Editing a minibinder against a bacterial PTS EIIB protein

The target was a bacterial PTS EIIB type-3 domain-containing protein: MKTLLVCAGGFSTTMMMEAMKKVVKGSEKLAIEDYPMEAIGVDKLERYIDEYDVILVGPQLSHKYEYIAQEAKKRRKPTVLLTSDIYGSMDGSTVMKQAILAYRKNQQSKS

The starting minibinder had this sequence: GKMSKEEIIEEVVEEAKEKFGLKDEKKVKKIVELMVNLMEQEGESYEDMLNSLNEETLEDIKEVAQI

Predicted complex (target, then binder):
Amino acid sequence: MKTLLVCAGGFSTTMMMEAMKKVVKGSEKLAIEDYPMEAIGVDKLERYIDEYDVILVGPQLSHKYEYIAQEAKKRRKPTVLLTSDIYGSMDGSTVMKQAILAYRKNQQSKS
Amino acid sequence: GKMSKEEIIEEVVEEAKEKFGLKDEKKVKKIVELMVNLMEQEGESYEDMLNSLNEETLEDIKEVAQI
Repeated sequence: MKTLLVCAGGFSTTMMMEAMKKVVKGSEKLAIEDYPMEAIGVDKLERYIDEYDVILVGPQLSHKYEYIAQEAKKRRKPTVLLTSDIYGSMDGSTVMKQAILAYRKNQQSKS
Repeated sequence: GKMSKEEIIEEVVEEAKEKFGLKDEKKVKKIVELMVNLMEQEGESYEDMLNSLNEETLEDIKEVAQI
């Protein structure tokens, strides 16, 4: 499951990515090689989106969510708009659970 | 009758507990809430969410609860 975090960048993005990787590394159920992750700015979305399975959107980009969701929908890829509470607390566990649920639900609708 | 979000969450939680014997109600409820919020974001009605419940959906809840 390849995850793309679309965000404004900066320190909070780095911390969020580290928190997500820590959850995967600490899990008995998840293998790190199966969960590659990348973070980009929205200006790179159309270049990167085809290579990823799940699109996460940082709360700072909520005003661009419709655009991001529409690009993902064209490619039959799920999106998750992250809340300020989850992002601000660096809740990697909840983010990864949301990403996996969105991915699994999307896989069911393709079958 | 149209079910509330809370009624749907409770119904899915009870099915997950009954069919799979899940022990930790708090963890199961959290995962079900995340799932319902995701479906709501996608514009699905709560009735459509209930109609999409199956063994695969319940197994996904079980797996994610163990993360």

All structures and binding changes described here were predicted by computation, not observed in experiments.

The first design carried Glu56Lys + Ile67Leu. In the starting binder, Glu56 on helix 4 rested against target Gln108, and the terminal Ile67 against target Leu30 and Lys97. With these edits, affinity was predicted to rise. Lys56 still met Gln108, while Leu67 kept Leu30 and exchanged Lys97 for target Lys29, which binder Gln66 released. The resettled tail may have helped, but neither edit was tested alone. This design became the template, the best so far and the basis for further edits.

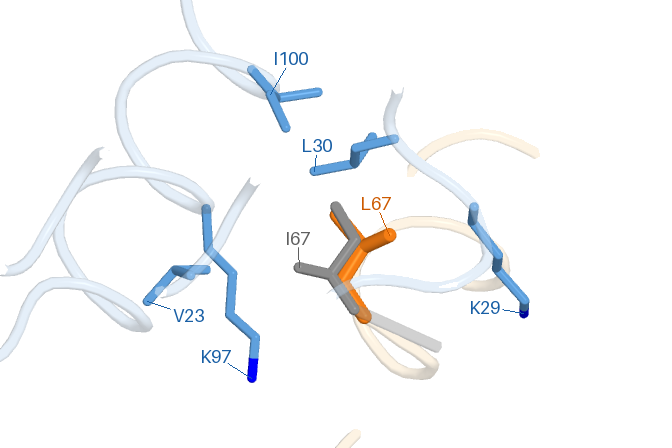
Ile67Leu is shown with the old side chain in gray, the new in orange, and target residues including Lys29, Leu30 and Lys97 in blue. The close-ups each come from a single predicted structure, whose polar contacts are dashed; the description keeps to bonds found in a majority of the models.

Lys30Thr + Glu44Gln altered a helix 2 lysine that hydrogen-bonded to target Thr94 and a loop glutamate that formed a salt bridge with target Lys105. The predicted effect on binding was negative, so the template stayed. Thr30 made no lasting contact, and Gln44 only grazed Lys105. Threonine was probably too short to reach, and neutral glutamine could not replace a charge pair.

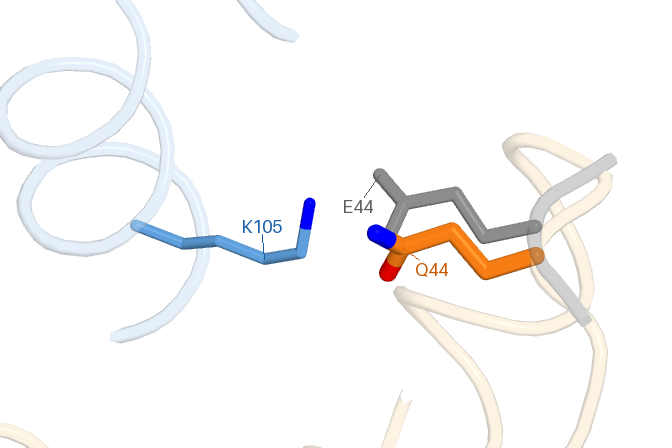
Glu44Gln is shown with target Lys105.

Lys30Tyr + Ile31Val replaced the same partner of target Thr94 and its neighbor, which lay against target Lys97 and Leu101. The change was predicted to help binding greatly, and it became the template. Tyr30 kept the hydrogen bond, and Val31 kept isoleucine's partners. Binder Leu34, Leu38 and Asn54 gained contacts with target Lys97, Gln98 and Gln108, respectively, while binder Asp60 lost its bond to Gln108 and Leu67 left target Lys29. A long hydrogen-bonding side chain beside a smaller hydrophobic one may have seated helix 2 better.

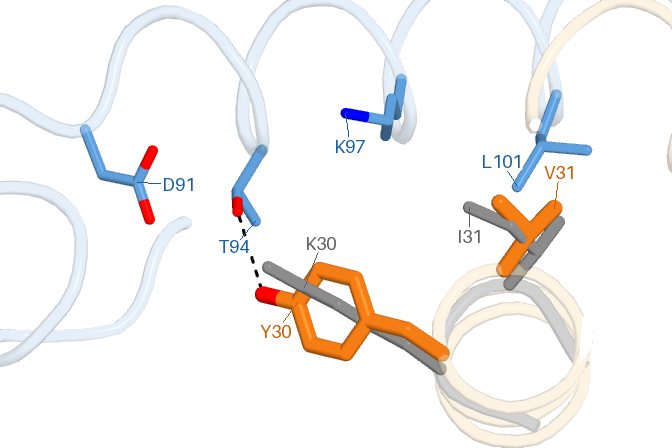
Lys30Tyr + Ile31Val is shown with target Asp91, Thr94, Lys97 and Leu101.

In Glu33Lys + Gln66Leu, the glutamate had no stable partner on the target, and the glutamine again lay against target Lys29 in this template. Within the binder, the change decreased predicted affinity and was dropped. Lys33 stayed unengaged, and Leu66 hardly reached Lys29. Binder Val31, Leu38 and Asn54 lost target Lys97, Gln98 and Gln108, respectively, which may have outweighed the return of binder Asp60's bond to Gln108.

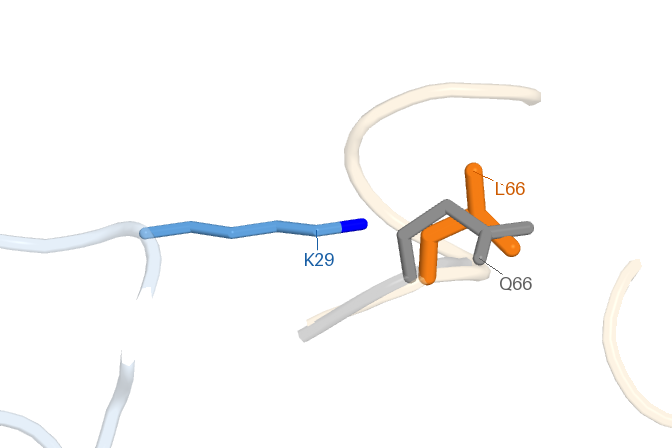
Gln66Leu is shown with target Lys29.

Next came Leu38Asn + Lys56Asn + Val64Glu + Gln66Trp. Leu38 had nestled among target Val80, Gln98, Leu101 and Ala102, and Val64 among target Lys97, Ile100 and Leu101. Lys56 had touched target Gln108, close to the like charge of target Arg104, and Gln66 had touched target Lys29. The predicted consequence was greatly weakened binding, and the template stood. The binder could not be placed reliably, plausibly because polar side chains had replaced two that covered hydrophobic surface.

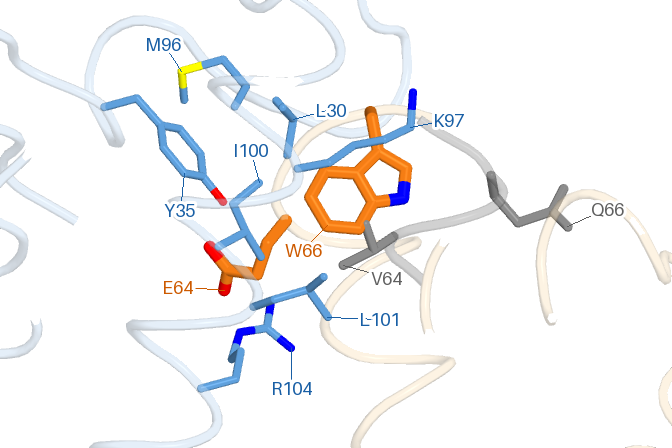
Val64Glu + Gln66Trp is overlaid on the template's pose, with target residues including Leu30, Lys97, Ile100 and Leu101.

Gly1Asn + Gln66Leu changed the binder's first residue, which had no regular target contact, and the glutamine beside target Lys29. Here the prediction was sharply reduced binding, and neither edit was kept. Asn1 found no partner, and Leu66 only brushed Lys29. Binder Val31, Leu38 and Asn54 lost the same contacts as with Glu33Lys + Gln66Leu, while binder Asp60 and Leu67 regained target Gln108 and Lys29. The contacts did not explain the larger drop.

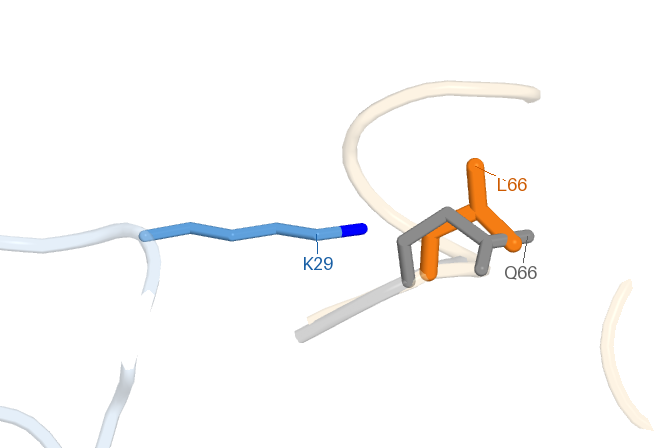
Gln66Leu is drawn beside target Lys29.

Gln41Arg + Asp60Pro + Glu63Leu + Leu67Ala followed. Gln41 on helix 2 had hydrogen-bonded to target Tyr65 and the backbone of target Thr79 and Leu81. Both acids had formed salt bridges with target Arg104, and Leu67 had touched target Leu30. With these edits, affinity was expected to fall steeply, so they were discarded. No trustworthy bound arrangement emerged. Likely causes included losing the acids, straining helix 4 with proline, and swapping an amide that both donated and accepted hydrogen bonds for a pure donor.

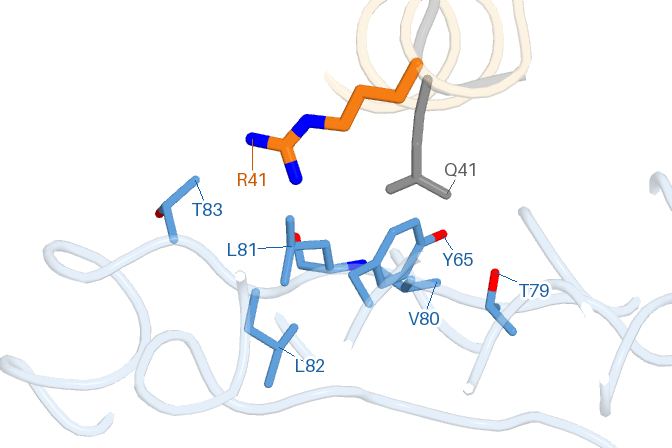
Gln41Arg is overlaid on the template's pose, with target residues including Tyr65, Thr79 and Leu81.

Gln41Met + Thr57Leu + Asp60Trp + Gln66Tyr replaced that same amide along with the binder's partners for target Gln108, Arg104 and Lys29, respectively. The computed effect on binding was strongly negative, leaving the template in place. Met41 merely leaned on target Leu81, Leu57 disengaged, Trp60 lay across target Arg104, Lys105 and Gln108, and Tyr66 skimmed target Lys97. Binder Val31 and Leu38 lost packing, although the backbone of binder Leu67 bonded to target Ser93 and Lys97. Added bulk apparently could not repay the lost hydrogen bonds and salt bridge.

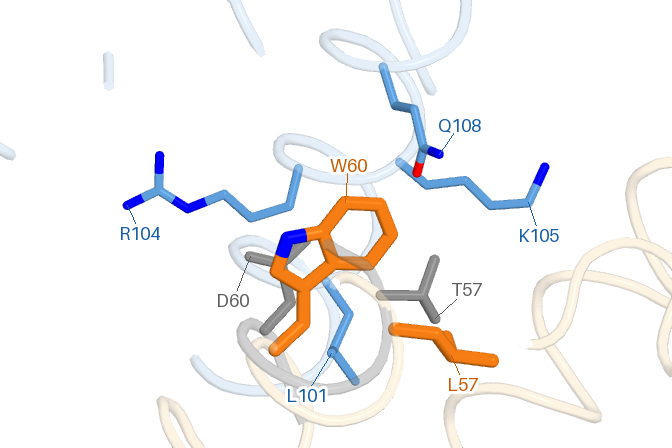
Thr57Leu + Asp60Trp is shown with target Leu101, Arg104, Lys105 and Gln108.

Lys56Glu + Gln66Leu edited the residues resting on target Gln108 and Lys29. The change was predicted to hurt binding badly and was not retained. Glu56 still met Gln108, Leu66 scarcely met Lys29, and binder Asp60 gained a bond to Gln108 as Asn54 lost one. Removing a positive charge near target Arg104 might have seemed helpful, so simple charge matching did not explain the result.

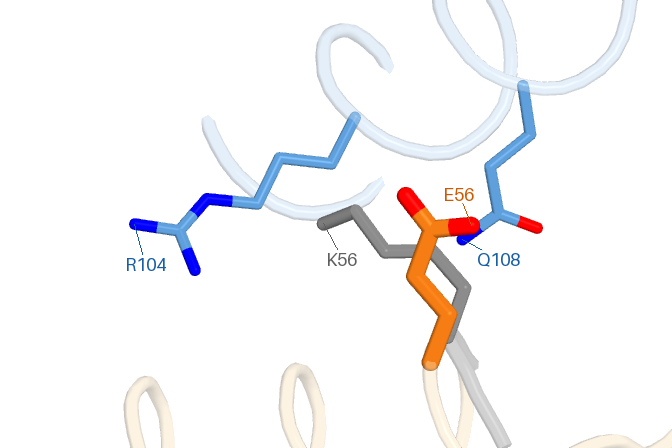
Lys56Glu is shown with target Arg104 and Gln108.

In Glu14Lys + Thr57Ile, the glutamate on helix 1 had no target partner, while the threonine hydrogen-bonded to target Gln108. Within the binder, the change lowered modelled affinity, and the template stayed. Lys14 remained out of contact, and Ile57 only grazed Gln108. Loss of the threonine hydroxyl was the likeliest reason.

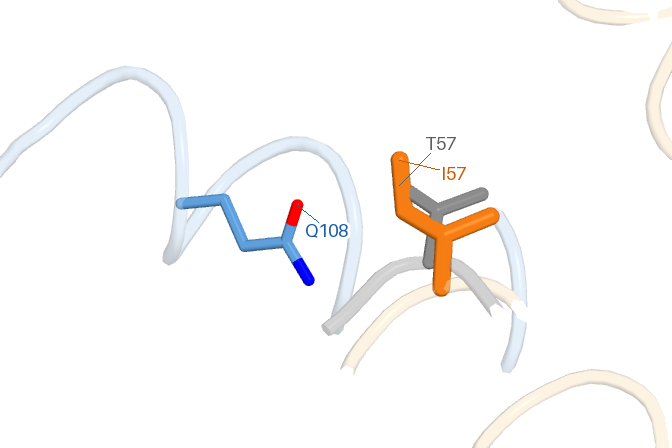
Thr57Ile is shown with target Gln108.

Ile8Val + Glu14Lys + Glu15Gln + Glu63Asp combined three helix 1 positions outside the interface with an acid that paired with target Arg104. The predicted consequence was strengthened binding, and all four edits entered the template. Asp63 kept the salt bridge, and the helix 1 positions stayed unengaged. Binder Gln66 gained a backbone hydrogen bond with target Lys29, and binder Leu67 settled against that lysine, while binder Val31 lost target Lys97. The shorter acid may have drawn the tail closer, but no single edit could be credited.

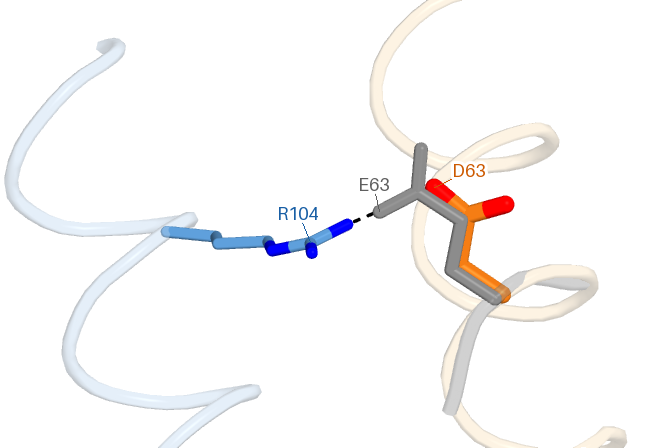
Glu63Asp is shown with target Arg104.

Glu44Tyr + Asp60Pro replaced acids paired with target Lys105 and Arg104, the aspartate also bonding to target Gln108 in this template. The prediction was reduced binding, and the design was set aside. Tyr44 hardly reached Lys105, and Pro60 touched Arg104 without a salt bridge. Binder Met35 gained target Leu101 and Lys105, but binder Leu38 lost target Gln98, and binder Asn54 and Thr57 lost their bonds to Gln108. The missing polar interactions probably outweighed the new packing.

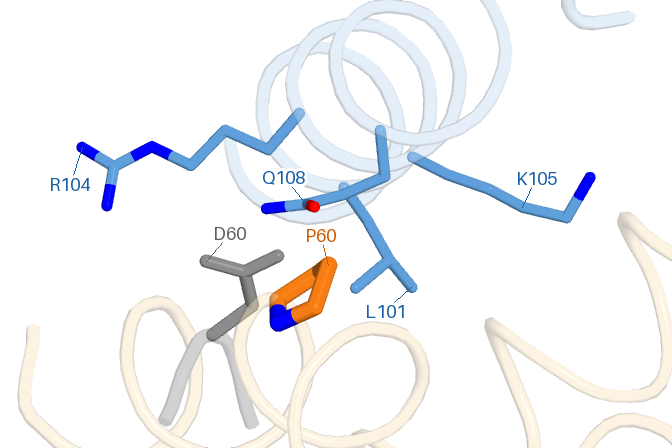
Asp60Pro is shown with target Leu101, Arg104, Lys105 and Gln108.

Val8Ile + Met35Ile + Lys56Glu + Leu67Ile restored three starting residues and altered a methionine that brushed target Leu101. Val8 had no target partner, Lys56 touched target Gln108, and Leu67 touched target Lys29 and Leu30. With these edits, affinity was predicted to fall sharply, and the template stood. Ile35 packed against Leu101, Glu56 kept Gln108, and Ile67 kept only Leu30. Binder Tyr30 and Leu34 gained packing, but Leu38 lost target Gln98, and binder Asn54 and Thr57 stopped bonding to Gln108. Those losses may have dominated.

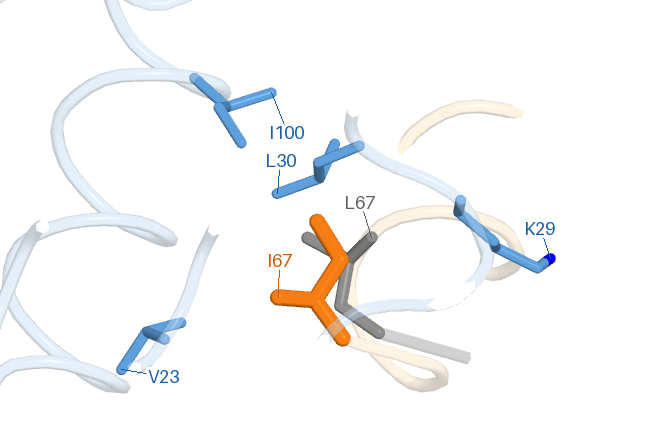
Leu67Ile is shown with target Val23, Lys29, Leu30 and Ile100.

In Glu42Phe + Asn54Glu + Lys56Ile + Asp60His, Glu42 had no lasting contact, the other three met target Gln108, and Asp60 also paired with target Arg104. The predicted effect on binding was strongly negative, and nothing was carried forward. The complex was too uncertain for contacts to be read, though disrupting the polar cluster around Arg104 and Gln108 was a plausible cause.

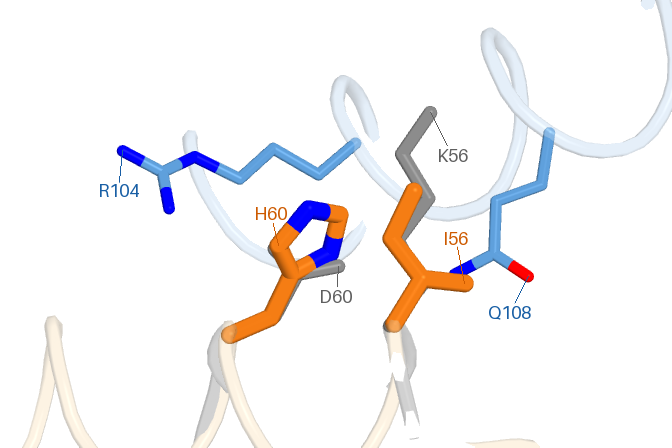
Lys56Ile + Asp60His is overlaid on the template's pose, with target Arg104 and Gln108.

Glu11Lys + Gln66Leu changed a helix 1 residue outside the interface and a glutamine that now held target Lys29 through backbone and side-chain hydrogen bonds. The change was predicted to be roughly neutral for binding, so the template remained. Lys11 found no partner, and Leu66 kept the backbone bond. That bond did not require glutamine, which may explain why this template tolerated leucine.

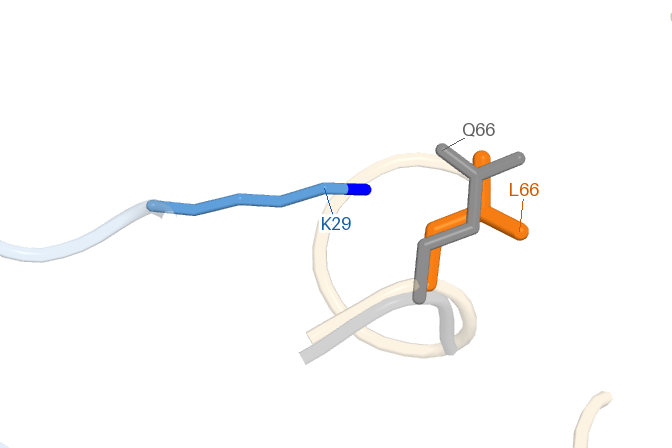
Gln66Leu appears with target Lys29.

Val12Ala + Gln66Leu joined the same edit beside target Lys29 to another at a noncontacting helix 1 position. Within the binder, the change left predicted affinity about the same and was not adopted. Ala12 stayed off the target, and Leu66 kept the backbone bond. Binder Leu38 lost target Gln98, apparently at little cost.

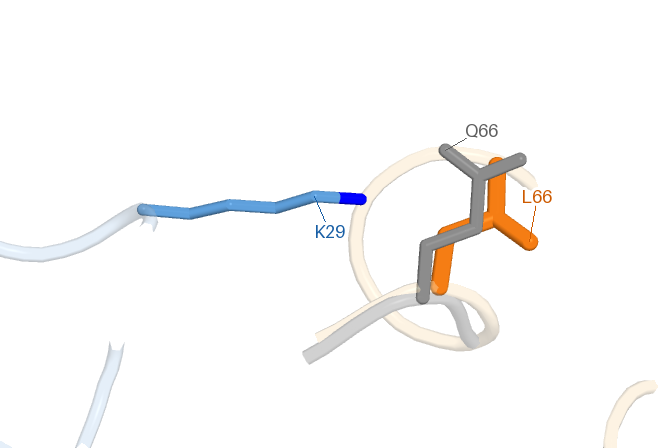
Gln66Leu is pictured next to target Lys29.

Leu34Asp + Gln41Val altered two helix 2 residues. Leu34 had rested against target Thr94, Lys97 and Gln98, and Gln41 had bonded to target Tyr65 and the backbone of target Thr79 and Leu81. The predicted consequence was much weaker binding, and the edits were dropped. No reliable complex emerged, probably because aspartate put a charge into a packed site and valine could not make glutamine's hydrogen bonds.

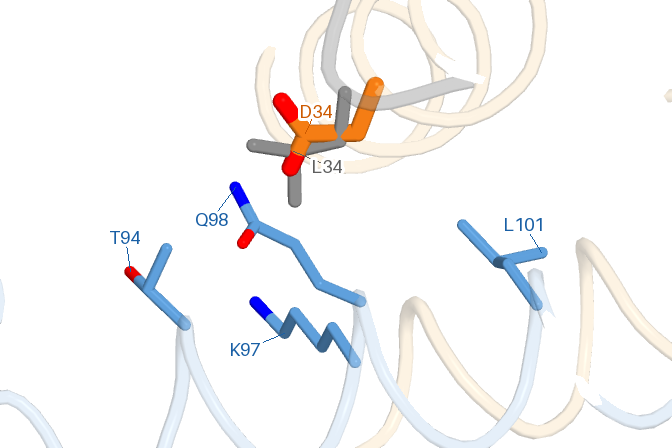
Leu34Asp is shown with target Thr94, Lys97, Gln98 and Leu101.

Lys17Met + Gln66Leu replaced a helix 1 lysine with no stable target contact and, again, the glutamine bonded to target Lys29. The prediction was essentially unchanged binding, and the template was kept. Met17 stayed unengaged, Leu66 held the backbone bond, and binder Tyr30 added packing against target Thr94. The glutamine side chain again seemed dispensable.

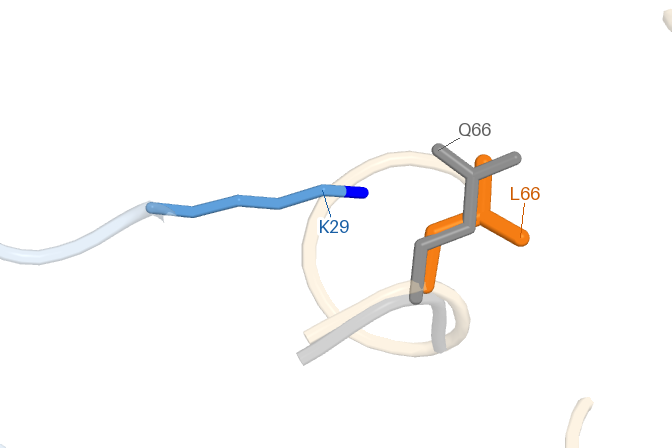
Gln66Leu is shown alongside target Lys29.

The best design overall carried Ile8Val + Glu14Lys + Glu15Gln + Lys30Tyr + Ile31Val + Glu56Lys + Glu63Asp + Ile67Leu. It had a confidently modelled interface and was predicted to bind far better than the starting binder. Its sequence was: GKMSKEEVIEEVVKQAKEKFGLKDEKKVKYVVELMVNLMEQEGESYEDMLNSLNEKTLEDIKDVAQL

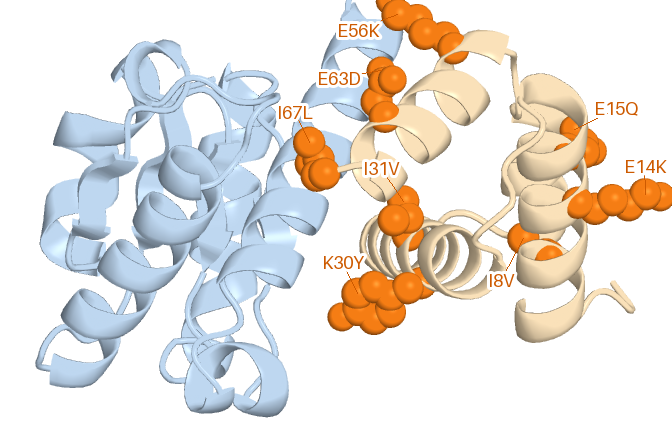
The final complex is shown with the target in pale blue, the binder in pale orange, and side chains that differ from the start as orange spheres.

Against this target, the predictions favored aliphatic side chains at binder positions 31, 34, 38 and 64, covering the target helix from Thr94 to Ala102, and leucine at 67 beside target Lys29 and Leu30. Around that core, they favored tyrosine at 30 to reach target Thr94, glutamine at 41 for target Tyr65 and the nearby strand backbone, an acid at 44 for target Lys105, and acids at 60 and 63 for target Arg104. Binder Asn54, Lys56 and Thr57 suited target Gln108. Helix 1 tolerated several edits, and position 66 accepted leucine once the backbone bond to target Lys29 was present. Although edits always came in groups, the predictions argued against putting polar residues in the core, removing those acids, returning to glutamate at 56, or trading the hydrogen bonds at 41 and 57 for hydrophobic side chains.